Interviewer: The surface in question is a largely helical face, edged by loops and a strand, on the YcgL domain-containing protein IMCC3135_29700 from Gammaproteobacteria.

The target is: MQCYIYRSSIKDGLYVYLADEDGLERLPEPLRKQLGIPELSMTLDLQPDRKLGQENTQLVLENLESQGFHVQMPRDVEQLLEQIARNAQNKHQGNTGKD

The starting nanobody is: EVQLVESGGGLVQPGGSLRLSCAASGRTSSIYLMAWYRQAPGKGRELVAGITSGGRIFYADSVKGRFTISRDNAKNTLYLQMNSLRPEDTAVYYCAAIGPVNYNLYNLEEEFKMYWGQGTLVTVSS

Structure prediction before any mutation:
């Protein structure tokens, strides 16, 4: 599948993968605003066995097929996702006074 | 909307193994992280393991080396392979998913919504 990868001009590390070049206009408005004036970073033929540096190729292909775009978030956001998951723990532990 | 259904719980002897599954349906393309939590009787819910869409994997210290999280993207299914099970692993295990609502990266804590399954019981006893 042909894939167009755009880099945000204002948010370092934010990329959008698109199935076609016209897809930028169809992105959710908050995402479009965070891209600024996006810059085409590369075009590649994305096959299921192709290894991407940061992203899971199969998830990228699924997002391109289901919604027409995939968002590659900055690495600090992935650390935030882990922190969100850890913060969702229930703190009703009955023997600690400091939690 | 995302729906999560856990399965694979049951009774197992100490030292045994069990594989949990979590089938995701609905708007699964919006899922950026999936995780397993557990809640033992009389205790709070605790994180067991998680996996991000980018492939980052993390575990609670208490299960590291014994449990393995994995994901089948084609089936939208999350797995937890539990080996060397101990009585203290007895709990209801919950699947969870985290996904963005609007892609507003300026307010990330409000951007992500968390979805929960109903749980599957694991009992480790002789």
């Amino acid at each position: 599948m042909q894939c167009y990868i755009y880099r945000s001009s204002i948010k370092d590390g934010l990329y959008v993968y698109l199935a076609d070049e016209d897809g930028l206009e169809r992105l959710p408005e908050p995402l479009r605003k965070q891209l600024g004036i996006p810059e085409l970073s590369m075009t590649l033929d994305l096959q299921p066995d192709r290894k991407l540096g940061q992203e899971n190729t199969q998830l990228v292909l699924e997002n391109l097929e289901s919604q027409g775009f995939h968002v590659q978030m900055p690495r600090d956001v992935e650390q935030l996702l882990e922190q969100i998951a850890r913060n969702a723990q229930n703190k009703h532990q009955g023997n600690t006074g400091k939690d | 909307e995302v729906q999560l259904v856990e399965s694979g719980g049951g009774l197992v002897q100490p030292g045994g193994s069990l594989r949990l599954s979590c089938a995701a349906s609905g708007r699964t393309s919006s899922i950026y992280l999936m995780a397993w939590y557990r809640q033992a009787p009389g205790k709070g819910r605790e994180l067991v393991a998680g996996i991000t869409s980018g492939g980052r994997i993390f575990y609670a210290d208490s299960v590291k080396g014994r449990f393995t999280i994995s994901r089948d993207n084609a089936k939208n299914t999350l797995y937890l392979q539990m080996n060397s099970l101990r009585p203290e692993d007895t709990a209801v295990y919950y699947c969870a998913a985290i996904g963005p609502v609007n892609y507003n990266l300026y307010n990330l804590e409000e951007e992500f919504k968390m979805y929960w399954g109903q749980g599957t019981l694991v009992t480790v006893s002789s």

How are its mutants judged?

Designer: Structures and outcomes are all computed, with each effect called from a structure prediction model's interface score and nothing measured in a lab.

Interviewer: What does S29H+Y103F do to the binder?

Designer: The predicted effect is neutral, so the baseline, our best design so far, stays. With or without these CDR1 and CDR3 edits, the binder cannot be reliably placed.

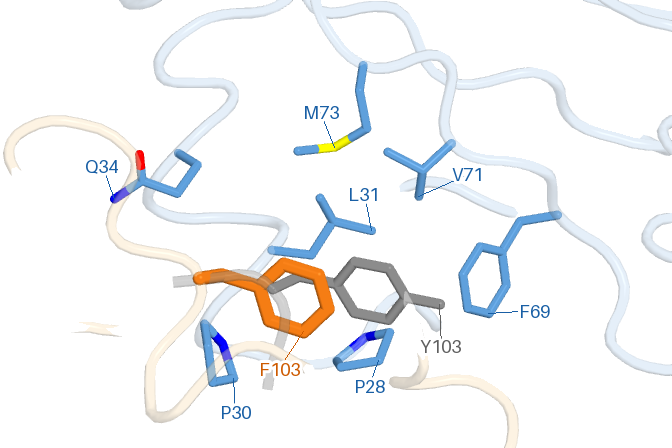
Y103F near target Pro30 and Leu31, with the old side chain gray, the new orange and the target blue. Throughout, dashed lines are the polar contacts of just the one model drawn; the text follows the consensus of the predictions, so the two can differ.

Interviewer: And Y32G+N104D?

Designer: This mutant is predicted to bind far better and becomes the baseline. A defined pose emerges: CDR1 Gly32 grazes target Met73 and Leu81, while CDR3 Asp104 hydrogen-bonds to target Gln34. Removing the ring may make room, but neither edit is isolated.

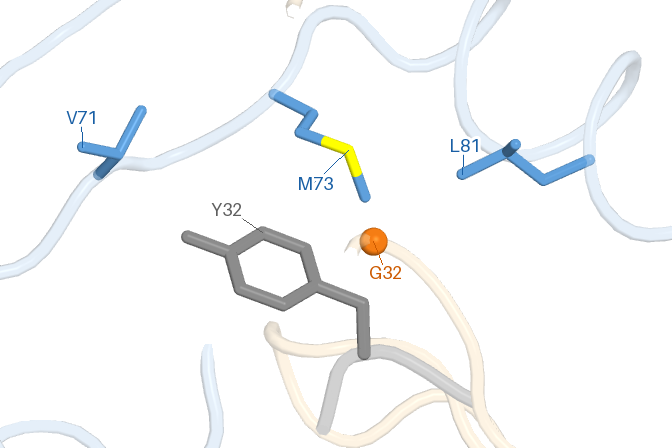
Y32G beside target Val71, Met73 and Leu81.

Interviewer: What about Y106F+L108P+E109G in CDR3?

Designer: It is expected to reduce affinity. Binder residue 106 leaves target Leu14, Leu31, Val71 and Met73 for Lys11, and proline loses leucine's packing against target Asp76 and Val77. Binder residue 109 has no lasting contact either way.

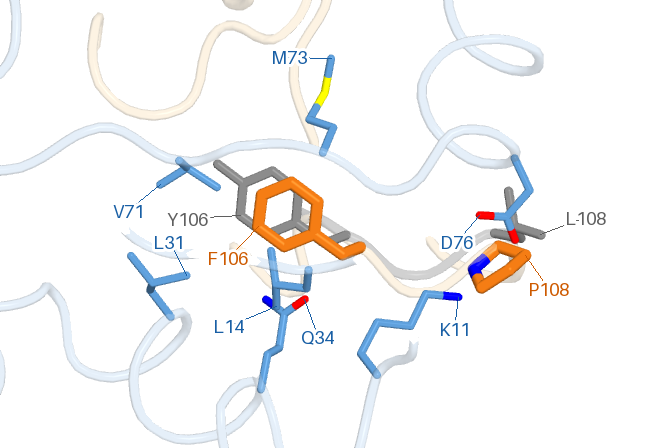
Y106F+L108P with target Lys11, Leu14 and Asp76.

Interviewer: And Y106H alone?

Designer: It is computed to be unfavorable. Histidine keeps none of tyrosine's contacts with that hydrophobic target patch, perhaps because a smaller, more polar ring suits it poorly.

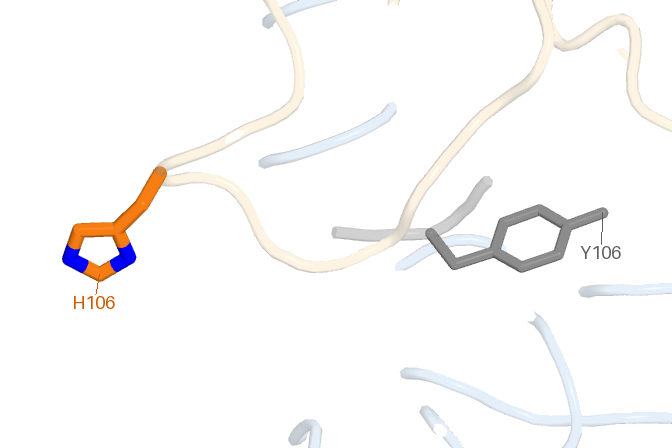
Y106H, with the old binder overlaid on the new pose.

Interviewer: How does L108Q+M114G fare?

Designer: It is predicted to bind far worse, and the pose becomes uncertain. The original CDR3 side chains rest against target Asp76, Val77, Ile84 and Ala88, so lost nonpolar packing is a plausible cause.

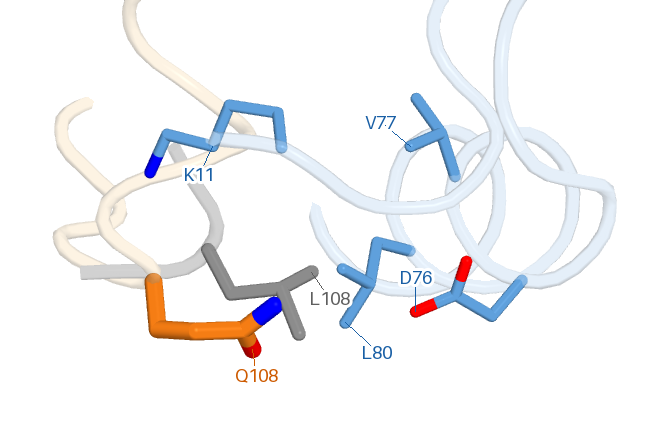
L108Q near target Asp76, Val77 and Leu80.

Interviewer: What of T52M+P100L+Y106F?

Designer: It is expected to enhance affinity, and all three edits enter the baseline. In CDR2, Met52 trades threonine's hydrogen bond to target Glu78 for broader packing along Glu78, Leu81 and Glu82. Binder Leu100 reaches target Met73, where proline has no stable contact, and Phe106 moves from the hydrophobic patch to target Ile10 and Lys11. Longer nonpolar side chains may help, though the credit cannot be divided.

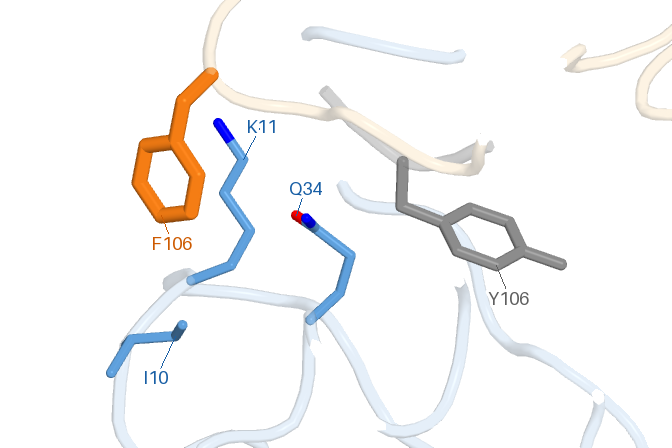
Y106F by target Ile10 and Lys11, with the old binder overlaid on the new pose.

Interviewer: And M52Y+S53N+F58N in CDR2?

Designer: Predicted binding is about unchanged. Binder Tyr52 still lies against target Glu78 and Leu81, and Asn53 hydrogen-bonds to target Val71's backbone, but Asn58 largely releases target Glu82. Gains and losses may cancel.

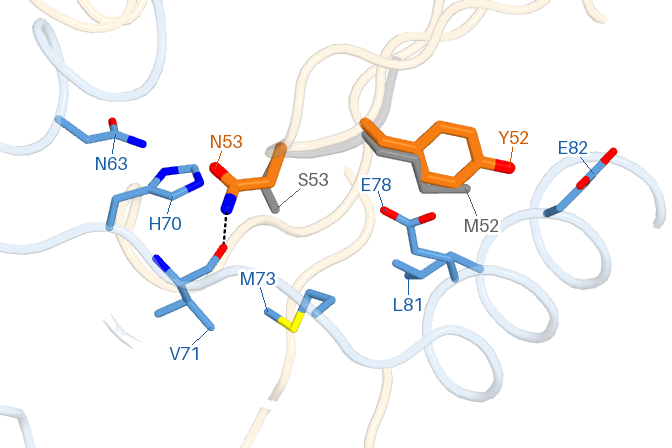
M52Y+S53N with target Val71, Glu78 and Leu81.

Interviewer: How about M52N+F58N+Y103V?

Designer: The predicted effect is strongly negative. Both asparagines only skim the target helix around Glu82, and Val103 loses tyrosine's packing against target Pro30 and Leu31. These smaller side chains probably cover too little surface.

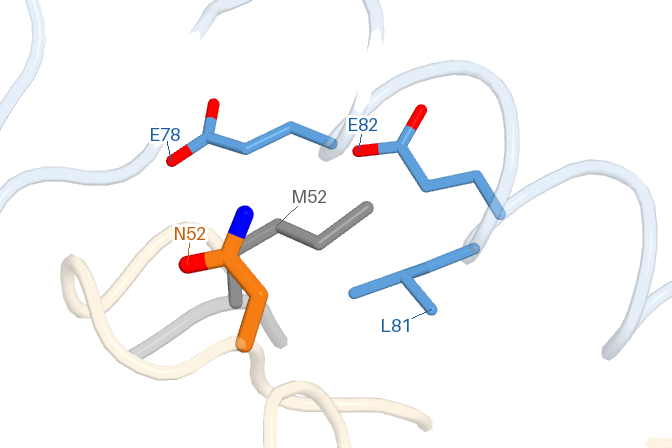
M52N beside target Glu78, Leu81 and Glu82.

Interviewer: And Y103L+L105Y+F106G?

Designer: By the score, it roughly ties the baseline. Binder Leu103 retains target Leu31, and Gly106 gives up target Ile10 and Lys11. Binder Tyr105 keeps target Leu14 and Val77 while reaching Val71 and Met73, which may compensate.

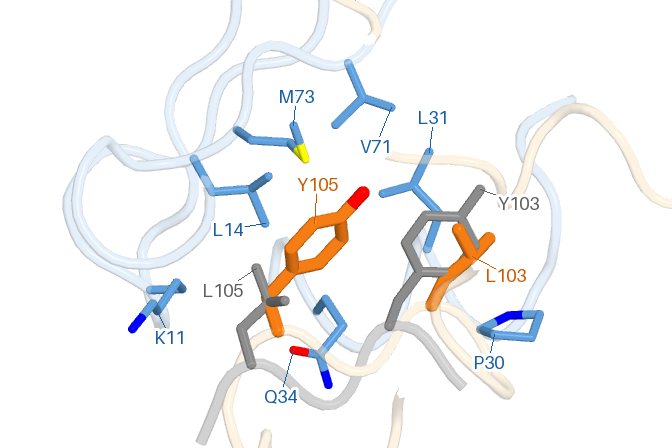
Y103L+L105Y near target Leu14, Leu31 and Met73.

Interviewer: What happens with M52R+Y103S+F106A?

Designer: It is computed to be highly unfavorable. Binder Arg52 forms a salt bridge with target Glu78, but binder Arg56 loses its bridges to Glu78 and Glu82, perhaps through competition. Removing both CDR3 rings also sacrifices packing around target Leu31 and Ile10.

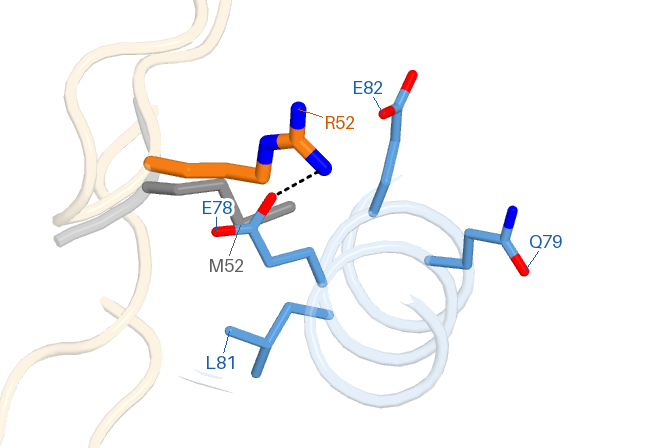
M52R facing target Glu78, Leu81 and Glu82.

Interviewer: And Y59T?

Designer: Little change in affinity is expected. This CDR2 tyrosine only brushes target Arg86 and threonine holds no contact, so there seems little to lose.

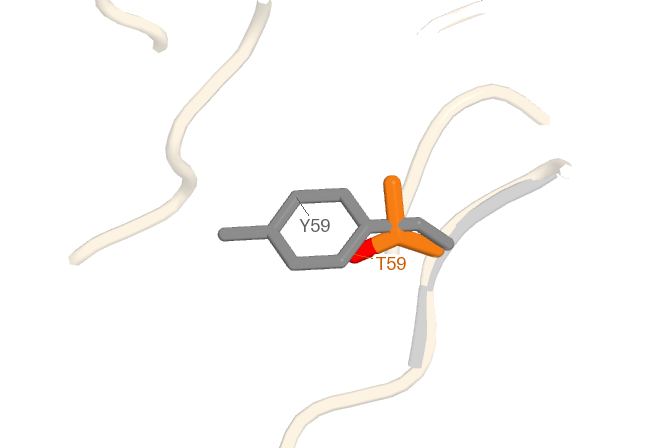
Y59T, with no target residue near enough to draw.

Interviewer: What about G54T+G55N?

Designer: That mutant is far inferior by the score. The new CDR2 side chains hydrogen-bond to target Glu78 and Asn56, but Gly54's backbone bond to Asn56 disappears, as does framework Arg71's packing against target Leu59. The loop may need glycine's compactness or flexibility.

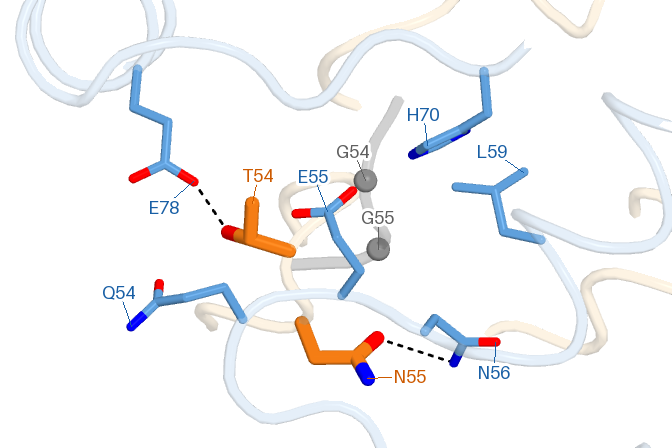
G54T+G55N with target Asn56, Leu59 and Glu78.

Interviewer: And L105I in CDR3?

Designer: It is predicted to bind better and is carried forward. Isoleucine keeps target Leu14, Pro74 and Val77, while dropping backbone hydrogen bonds to Lys11 and Gln34. Binder Asn102, Tyr103 and Leu108 gain packing against target Pro28, Pro30 or Leu81. Branching nearer the backbone may reseat the loop.

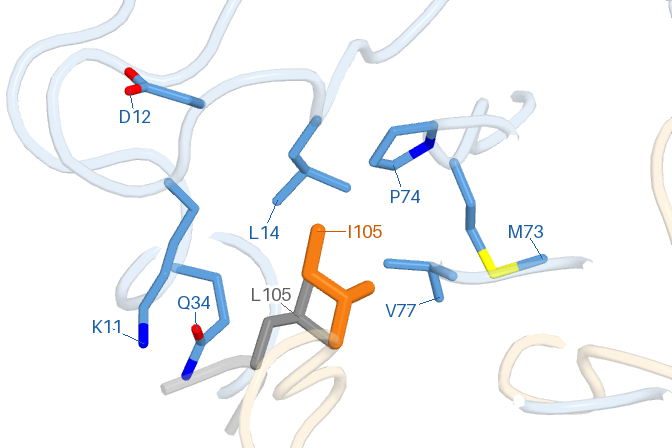
L105I among target Leu14, Pro74 and Val77.

Interviewer: What does S53N do alone?

Designer: Its predicted effect is neutral, so serine stays. Asparagine turns glancing contacts into hydrogen bonds with target Asn63 and Val71's backbone, which may merely repay the cost of shedding water.

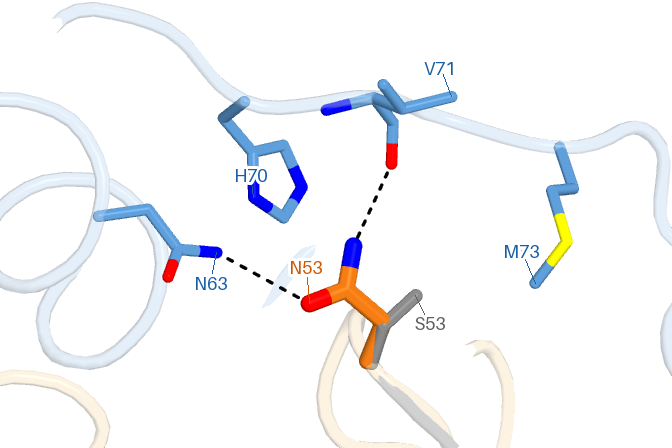
S53N near target Asn63 and Val71.

Interviewer: And S53L+R56K+L108K?

Designer: Affinity is expected to fall sharply. The pose shifts, and although binder Leu53 meets target Met73, Lys56 bridges only to target Glu82, losing Glu78. Binder Lys108 abandons target Leu80, Leu81 and Ile84, a greasy surface that probably disfavors charge.

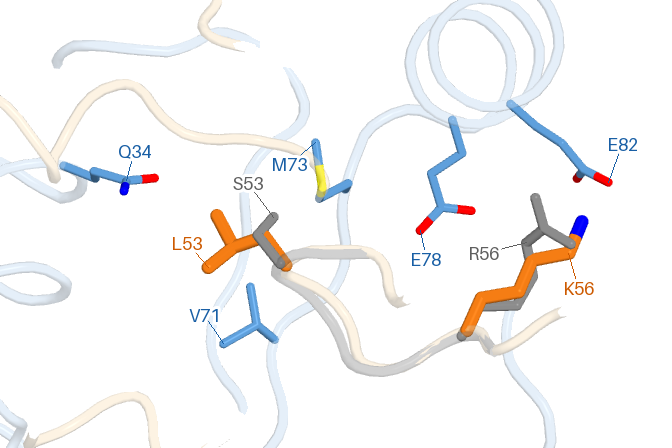
S53L+R56K by target Met73, Glu78 and Glu82, with the old binder overlaid on the new pose.

Interviewer: How does M52T+D104T compare?

Designer: It is predicted to bind far worse. Binder Thr52 hydrogen-bonds to target Glu78 but no longer reaches Leu81 or Glu82. Binder Thr104 loses the salt bridge that aspartate makes with target Lys11 in this baseline.

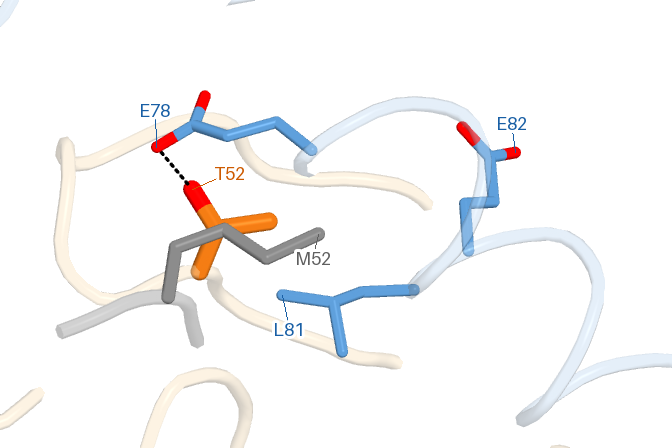
M52T beside target Glu78, Leu81 and Glu82.

Interviewer: And G55L?

Designer: The computed result is strongly unfavorable. Where glycine makes only light contact, leucine presses against target Gln54, Glu55 and Asn56. Yet binder Gly54's backbone bond and Arg71's packing vanish, suggesting that bulk here displaces other contacts.

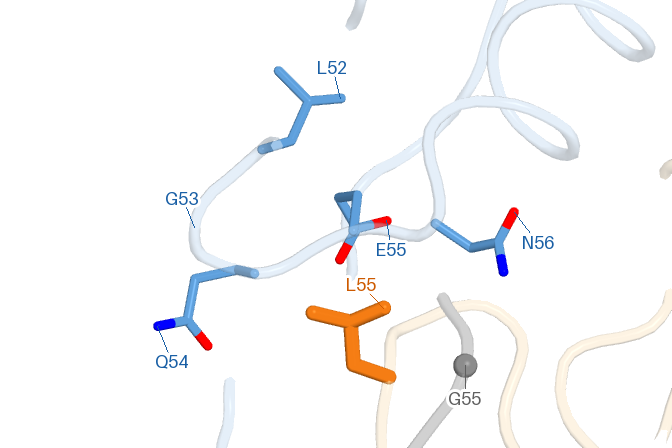
G55L against target Gln54, Glu55 and Asn56.

Interviewer: What about M52T+D104N?

Designer: It is expected to reduce affinity greatly. Threonine again shortens the helix contact, and asparagine, aspartate's size but uncharged, loses the bridge to target Lys11. Either loss could be responsible.

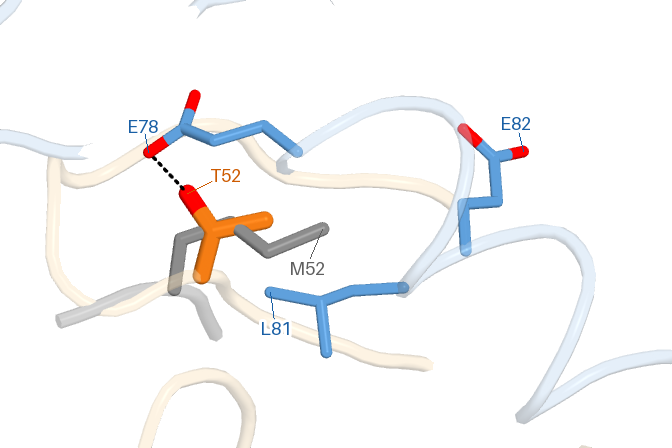
M52T with target Glu78, Leu81 and Glu82.

Interviewer: Which design is best overall?

Designer: The one carrying Y32G+T52M+P100L+N104D+L105I+Y106F, which has a confidently modelled interface and is predicted to bind far better than the start.

Its sequence is: EVQLVESGGGLVQPGGSLRLSCAASGRTSSIGLMAWYRQAPGKGRELVAGIMSGGRIFYADSVKGRFTISRDNAKNTLYLQMNSLRPEDTAVYYCAAIGLVNYDIFNLEEEFKMYWGQGTLVTVSS

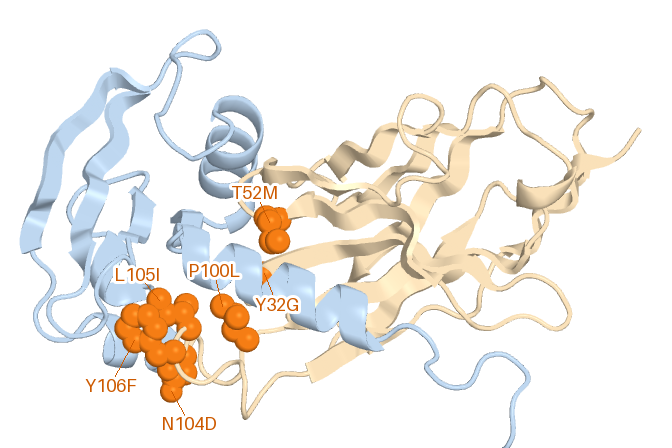
The final complex, with target pale blue, binder pale orange and altered side chains as orange spheres.

Interviewer: So what does this target want from a binder?

Designer: The predictions favor nonpolar side chains along the target helix from Leu80 to Ala88, supplied by binder Leu33, Met52, Ile98, Leu108, Phe112 and Met114. They also favor a sizable hydrophobic residue at binder position 103 against target Leu31, and isoleucine at 105 against target Leu14, Pro74 and Val77. Matching charges border this packing: binder Arg56 with target Glu78 and Glu82, and binder Asp104 with target Lys11.

The favored binder keeps glycine at 32, 54 and 55, and framework Arg71 and Asn73 against target Leu59. The predictions argue against bulk at binder position 55, short polar residues at 52, polar ones at 108 and removing the charge at 104, though of these only position 55 is tested alone. New hydrogen bonds do not appear to make up for displacing the existing interface.